# Designing a minibinder for a polyketide cyclase

The target is a polyketide cyclase from Actinomycetes.

Target sequence: MAAIVSNIEIARPPDEVFAYVTDPSRFAEWQDDVVRAEAAGPPVVGSRFTTTRRIGGVERTMTQEVTESSPPRRWAVHGVDGPIRPNVTINVEPLDDGARSRVTFALDFEGHGLGAALVPMVRGMAAKGAPASYRNLKERLETKTS

Starting binder sequence: SEEREKFEKMGYDSLKIHAKEVLNSLVENTDSEDEAVRKFRNRARMLLLLLRALNFSEKAVKKTRKMFEKTVEELKKRMREKAAAQQ

Predicted structure:
Amino acid sequence: MAAIVSNIEIARPPDEVFAYVTDPSRFAEWQDDVVRAEAAGPPVVGSRFTTTRRIGGVERTMTQEVTESSPPRRWAVHGVDGPIRPNVTINVEPLDDGARSRVTFALDFEGHGLGAALVPMVRGMAAKGAPASYRNLKERLETKTS
Amino acid sequence: SEEREKFEKMGYDSLKIHAKEVLNSLVENTDSEDEAVRKFRNRARMLLLLLRALNFSEKAVKKTRKMFEKTVEELKKRMREKAAAQQ
């Protein structure tokens, strides 16, 4: 099953975009379904964080681990618990000599055990909800000062 | 709530697809109708437990159970057709 790939352009430099979009403590600011996210330290390879999302009217908490981090270009995480586990890749490309950025999100889901039977549901929800989150991200970064 | 109902419908649709995949695999890989039905029902029971663990409503669980029972009847039909075709 192919990853769900989306891209957006943000009128901000790559290092600013990367730092914001890969900070779990800021996820609730732009991802509508995130109730809270907690991380003990910086988002480097091997670090873990939790997100609590309201999905289907229920708060659900997931632990994710950073698997790749190459600031300001690439970040990847995967879920480490639960029956359905996300794989997320974020790539940031410079535009206009670094004045702007193109951000590409690749989102995939792996079923663990019987969770595989529900992957289509989770993919469908993610595909429907992600565009709003990406618009929020763009709007928030483009209205920031200094 | 409407958000919950939408979520649960998506879960039902996902399990309907999965049930068809399990049915097809059992028809291909199992010679005995009784064994195929037992295997499907075991998988169905575990999937219903998963739905409960994920806080699906009893209405959603019951609807999904009914769909699984319809799939069992289709499995029996498919197994009988397979047996007839091999004679």

Every structure and every effect on binding described here is a computational prediction, not a measurement.

1. Binder L50, in helix 2, rests against target L114 and L118. What does L50Y do? Predicted affinity falls sharply from that of the starting design, which remains the incumbent, the best design so far. The variant cannot be placed reliably on the target, so its contacts are unknown. Tyrosine may be too bulky or too polar for the space beside these two leucines.

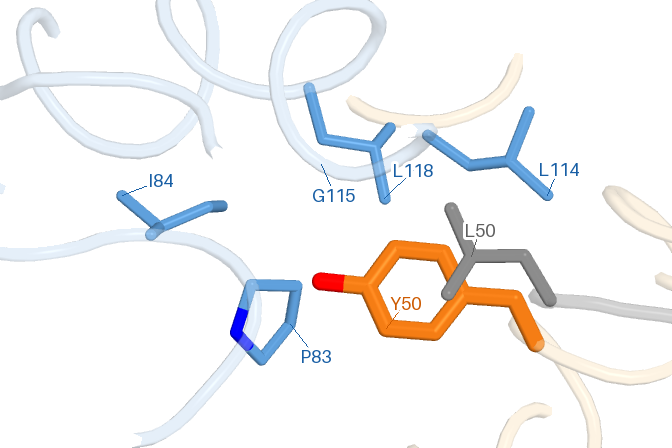
L50Y near target L114 and L118, with the old side chain in gray, the new one in orange and target residues in blue. Only one of the repeated predictions is pictured each time, with dashes for its possible hydrogen bonds; some don't hold up in repeat predictions, and the text doesn't count them.

2. Further along helix 2, binder L54 makes a backbone hydrogen bond to target R60. How does L54F fare? It ranks about the same, and the incumbent stays. The phenylalanine keeps the hydrogen bond and lies against target R60, P83, L118 and M121, while binder S14 loses touch with target L118. The ring evidently fits, but its added contacts bring no clear predicted benefit.

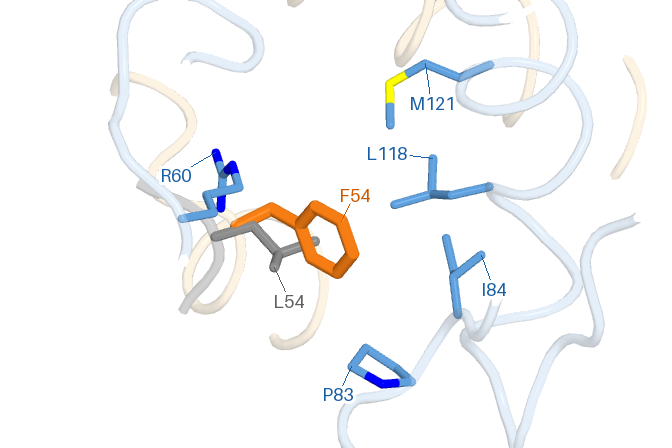
L54F beside target R60, P83, L118 and M121.

3. Binder E3, early in helix 1, touches G56 in a target loop and hydrogen-bonds to the backbone of neighboring G57. What follows from E3N? Computed binding goes down, so E3 is kept. Asparagine only grazes target G56, and the hydrogen bond is gone. The shorter, uncharged side chain probably cannot engage the loop as glutamate does.

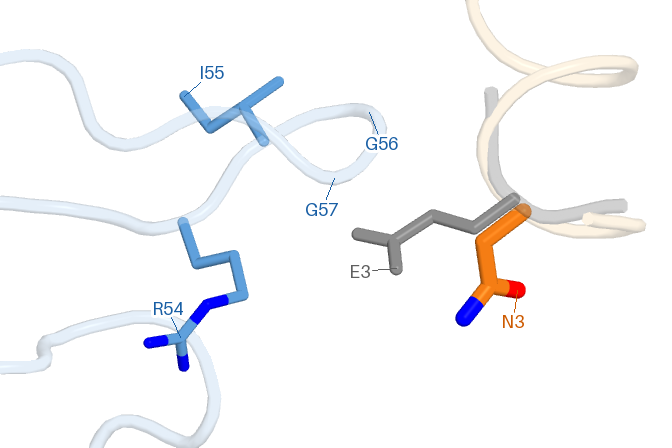
E3N beside target R54, I55, G56 and G57.

4. In helix 2, binder L47 leans on target L114. Does L47V change the ranking? It makes no clear difference, and the incumbent stands. Valine still meets target L114, but the binder shifts. Binder S14, H18 and V22 gain packing against target A117, A116 and L114, respectively, while binder E3 loses it with target G56, and binder F7 with target I55 and G56. These gains and losses may cancel.

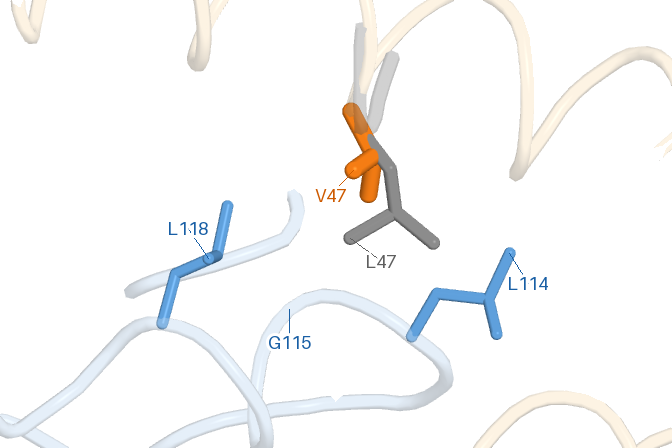
L47V near target L114, G115 and L118, with the old binder overlaid on the new pose.

5. Binder H18, in helix 1, touches target A117, while binder L47 and L54 meet target L114 and R60, respectively. What is the effect of H18N+L47V+L54F? The predicted effect is strongly negative, and the variant is dropped. No dependable bound arrangement emerges. Since the two helix 2 substitutions are each neutral alone, suspicion falls on H18N, but an unfavorable combination could equally be responsible.

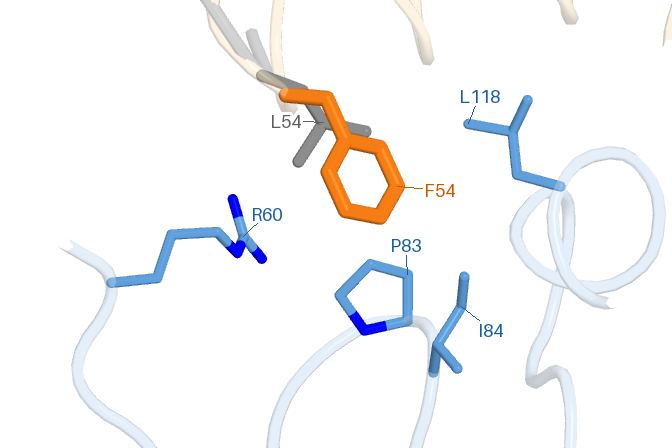
The L54F substitution of this variant, near target R60, P83, I84 and L118.

6. Binder G11, within helix 1, makes only glancing contact with target L118 and M121. How does G11A compare? Predicted affinity is much higher, and this variant becomes the incumbent. The new methyl group sits against target M121. Elsewhere, binder E3 gains packing with target G57, binder M10 parts from target G124, and binder S14 from target L118 and M121. Alanine probably fills a small hydrophobic gap, and it may also steady the helix, since it favors helical structure far more than glycine does.

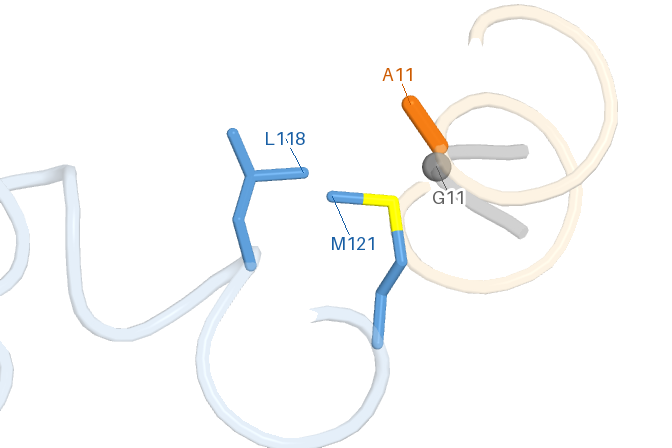
G11A beside target L118 and M121.

7. One turn along helix 1, binder S14 hydrogen-bonds to the backbone of target A117. What happens with S14E? Computed binding goes up, and the substitution joins G11A in the incumbent. Glutamate gives up that hydrogen bond and lies against target L118, P120 and M121. Although its tip is charged, its stem is nonpolar, and the longer reach across this hydrophobic surface may account for the gain.

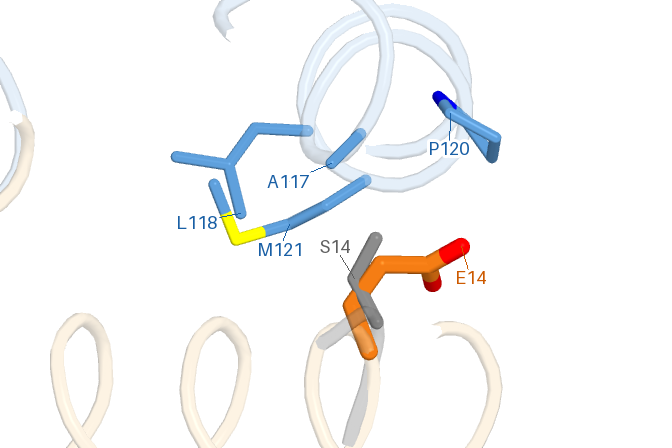
S14E among target A117, L118, P120 and M121.

8. In helix 2, binder L47 now touches target L114, binder L50 touches target P83 and L114, and binder L54 touches target P83 while keeping its backbone hydrogen bond to target R60. Where does L47V+L50G+L54F rank? It ranks better, and all three substitutions are carried forward. The binder settles differently: its V47 meets target A117, its G50 skims target L114 and L118, and its F54 covers target P83, G115 and L118. Binder E14 now reaches target G124, M125 and K128. Meanwhile, binder E3 loses its packing with target G56 and its hydrogen bond to target G57, and binder F7 leaves target M121. Removing the side chain at position 50 may make room for this arrangement, but no single substitution can take the credit.

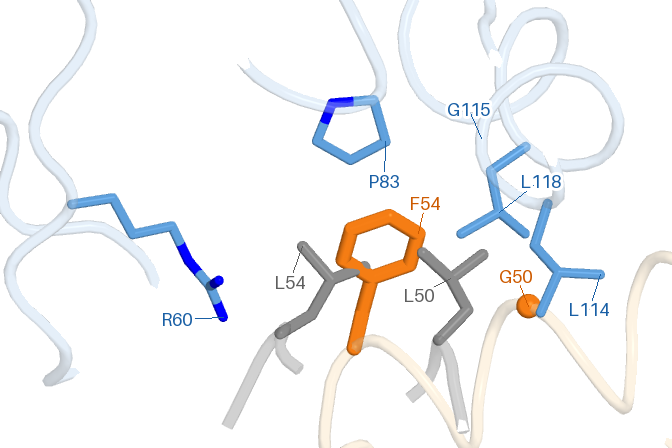
L54F and L50G near target R60, P83, L114, G115 and L118.

9. Binder G50 has only faint contact with target L114 and L118. What comes of G50Y? Computed binding goes down steeply, and glycine stays. The variant has no trustworthy position on the target. Tyrosine has now fared badly in place of both leucine and glycine, which suggests that helix 2 passes too close to the target here to admit a large ring.

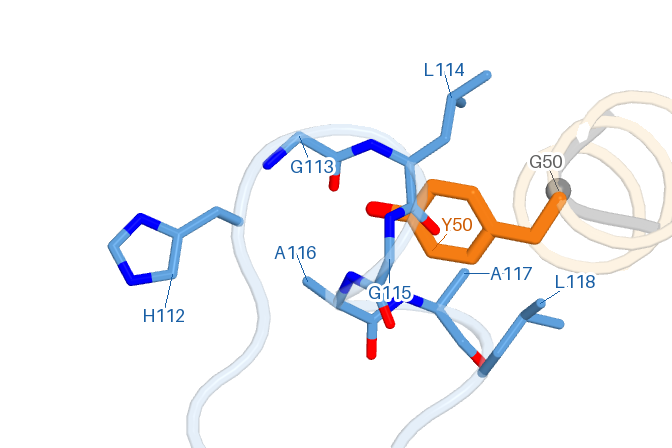
G50Y overlaid on the incumbent's pose, near target L114, G115, A117 and L118.

10. Binder F7, in helix 1, nestles against target I55, G56 and M125. How does F7D affect the design? Predicted affinity is far lower, so F7 is retained. No credible complex is available to show new contacts. A likely cause is that aspartate both removes a broad hydrophobic surface and brings a charge to a nonpolar patch, where shedding its surrounding water is costly.

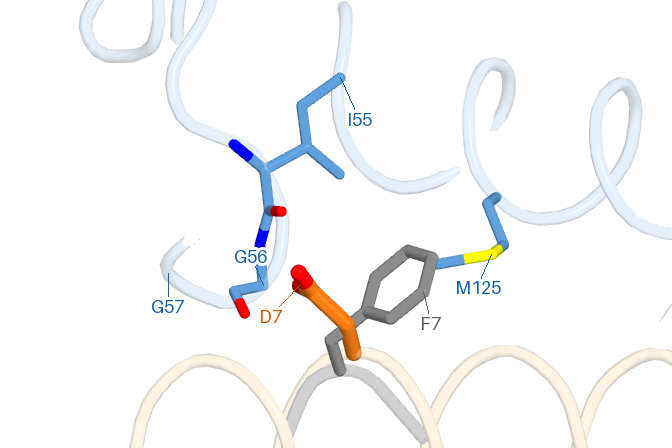
F7D overlaid on the incumbent's pose, near target I55, G56, G57 and M125.

11. Binder L51, in helix 2, presses against target L118. What does L51K bring? The variant ranks far worse and is set aside. Its placement on the target is too uncertain to interpret. Lysine has a long nonpolar stem, but its charged end is presumably ill suited to a site where two leucines meet.

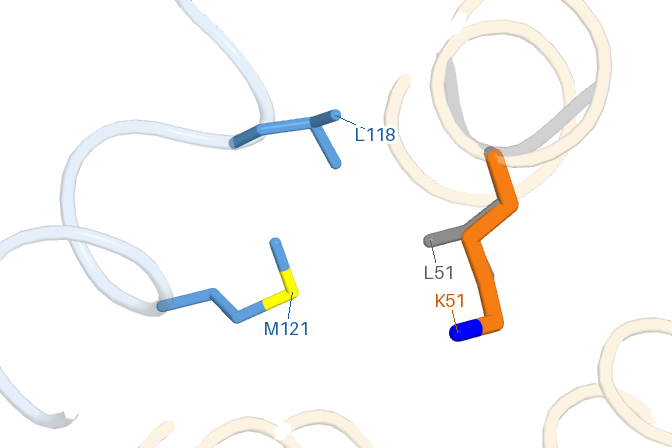
L51K overlaid on the incumbent's pose, beside target L118 and M121.

12. Binder F56, in the loop after helix 2, contacts target M121. Which way, if any, does F56L move predicted affinity? It stays about level, and the incumbent keeps F56. Leucine has no lasting contact with the target, while binder F54 picks up target I84. Either the loop's contact contributes little, or the new one makes up for it.

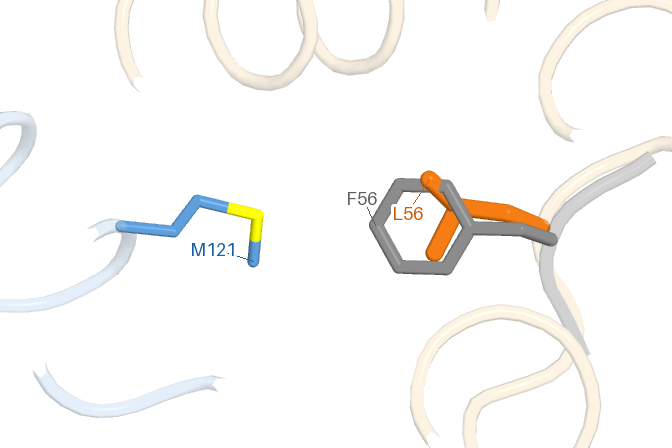
F56L beside target M121.

13. In helix 1, binder R4 and I17 lightly brush target G56 and K128, respectively. Binder E14 lies along target M121, G124, M125 and K128, forming a salt bridge with that lysine. How does R4K+E14D+I17N fare? Predicted affinity falls a long way, and none of the three is kept. Binder K4 still brushes target G56, and binder N17 makes no consistent contact. Binder D14 keeps the salt bridge and its contact with target G124 and hydrogen-bonds to the backbone of target M125, but loses the other packing. Binder F54 trades target G115 for I84. Charge alone may be insufficient at position 14, though the other substitutions could share the blame.

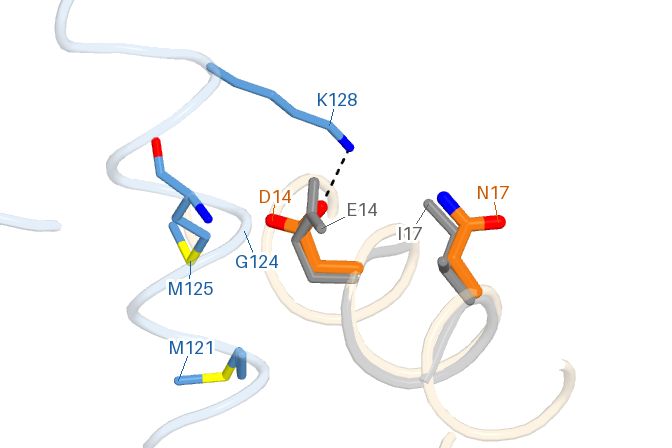
E14D and I17N near target M121, G124, M125 and K128.

14. Binder E14 pairs with target K128, binder H18 rests on target P120, and binder F54 covers target P83, G115 and L118. What results from E14M+H18N+F54L? The predicted effect is large and negative, leaving the incumbent in place. The binder shifts, with its M14 on target P120 and M121, its N18 on target A117, and its L54 on target P83 with a backbone hydrogen bond to target R60. Binder E3 regains its earlier loop contacts and binder R4 meets target V58, but binder M10, L15 and V47 lose target M125, M121 and A117, respectively. Losing the salt bridge and both rings together may undo the incumbent's fit, though their shares cannot be separated.

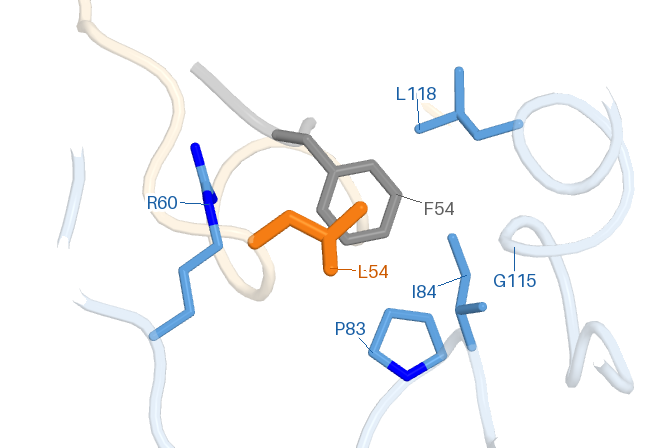
The F54L substitution of this variant, near target R60, P83, G115 and L118.

15. With binder E14 spanning the target helix from M121 to K128, what does E14S do alone? Computed binding goes down, and glutamate stays. Serine touches target M121 and G124 and hydrogen-bonds to the backbone of the former, but makes no salt bridge. Binder M10 also loses target M125, and binder L49 loses target L114. Glutamate thus outranks serine in both arrangements, probably through its reach and, in this one, its charge.

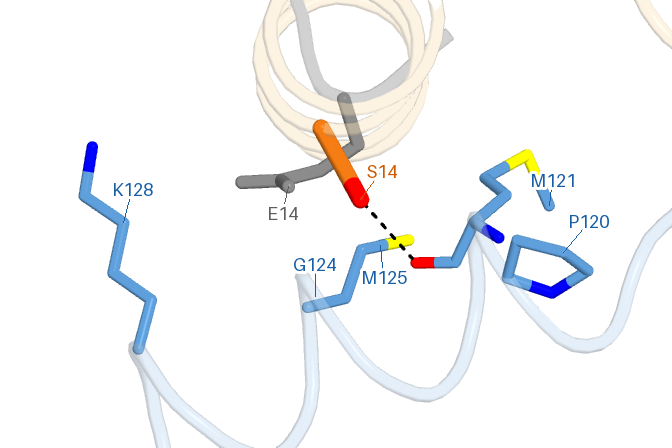
E14S among target P120, M121, G124, M125 and K128.

16. Binder E14 holds its salt bridge to target K128, whereas binder S25 in helix 1 and V61 in helix 3 have no regular contact with the target. Where does E14N+S25W+V61I rank? It ranks much worse, and the incumbent is unchanged. Binder N14 scarcely reaches target A117 and M121, and the other two positions remain off the interface. Losing glutamate's packing and charge is the simplest explanation, although the other substitutions could affect the binder's fold.

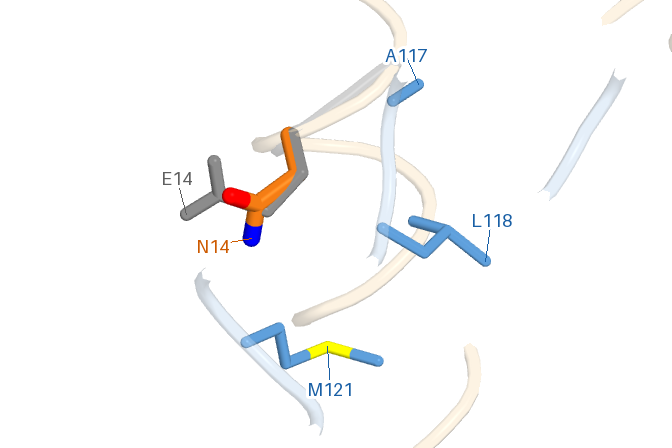
E14N near target A117, L118 and M121, with the old binder overlaid on the new pose.

The best design overall is variant 8, which carries G11A+S14E+L47V+L50G+L54F. It ranks far better than the starting design, and its interface is predicted with confidence.

Final binder sequence: SEEREKFEKMAYDELKIHAKEVLNSLVENTDSEDEAVRKFRNRARMVLLGLRAFNFSEKAVKKTRKMFEKTVEELKKRMREKAAAQQ

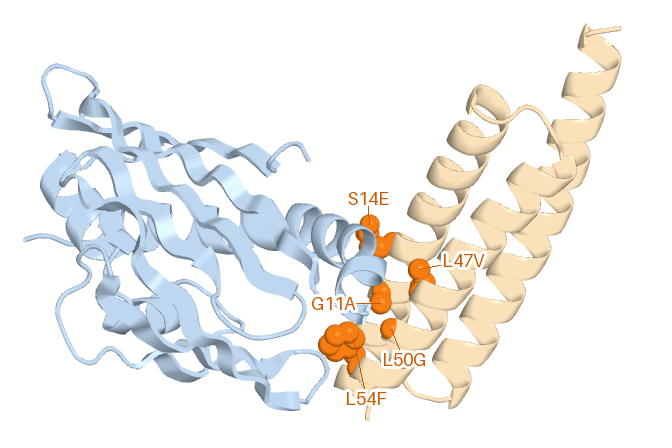
The whole final complex, with the target in pale blue, the binder in pale orange and the side chains that differ from the start as orange spheres.

The predictions favor a binder that covers the target's largely hydrophobic helical surface from L114 to M125 and places acidic side chains at the edges. On binder helix 1, they favor a large nonpolar residue such as F7 against target I55 and M125, and alanine over glycine at position 11, against target M121. Glutamate is preferred at binder positions 3 and 14, which in the final complex form salt bridges with target R54 and K128, respectively. Binder M10, L15 and H18 add packing, though none is tested alone.

On binder helix 2, the predictions favor a hydrophobic L51 against target L118, together with V47, G50 and F54 as a set, which brings the ring against target P83, G115 and L118. Binder position 56 tolerates leucine as well as phenylalanine. The predictions argue against tyrosine at binder position 50, charge at 7 or 51, and shorter, neutral side chains at 3 or 14. Aspartate or methionine at 14 and asparagine at 18 are also suspect, though they appear only alongside other substitutions.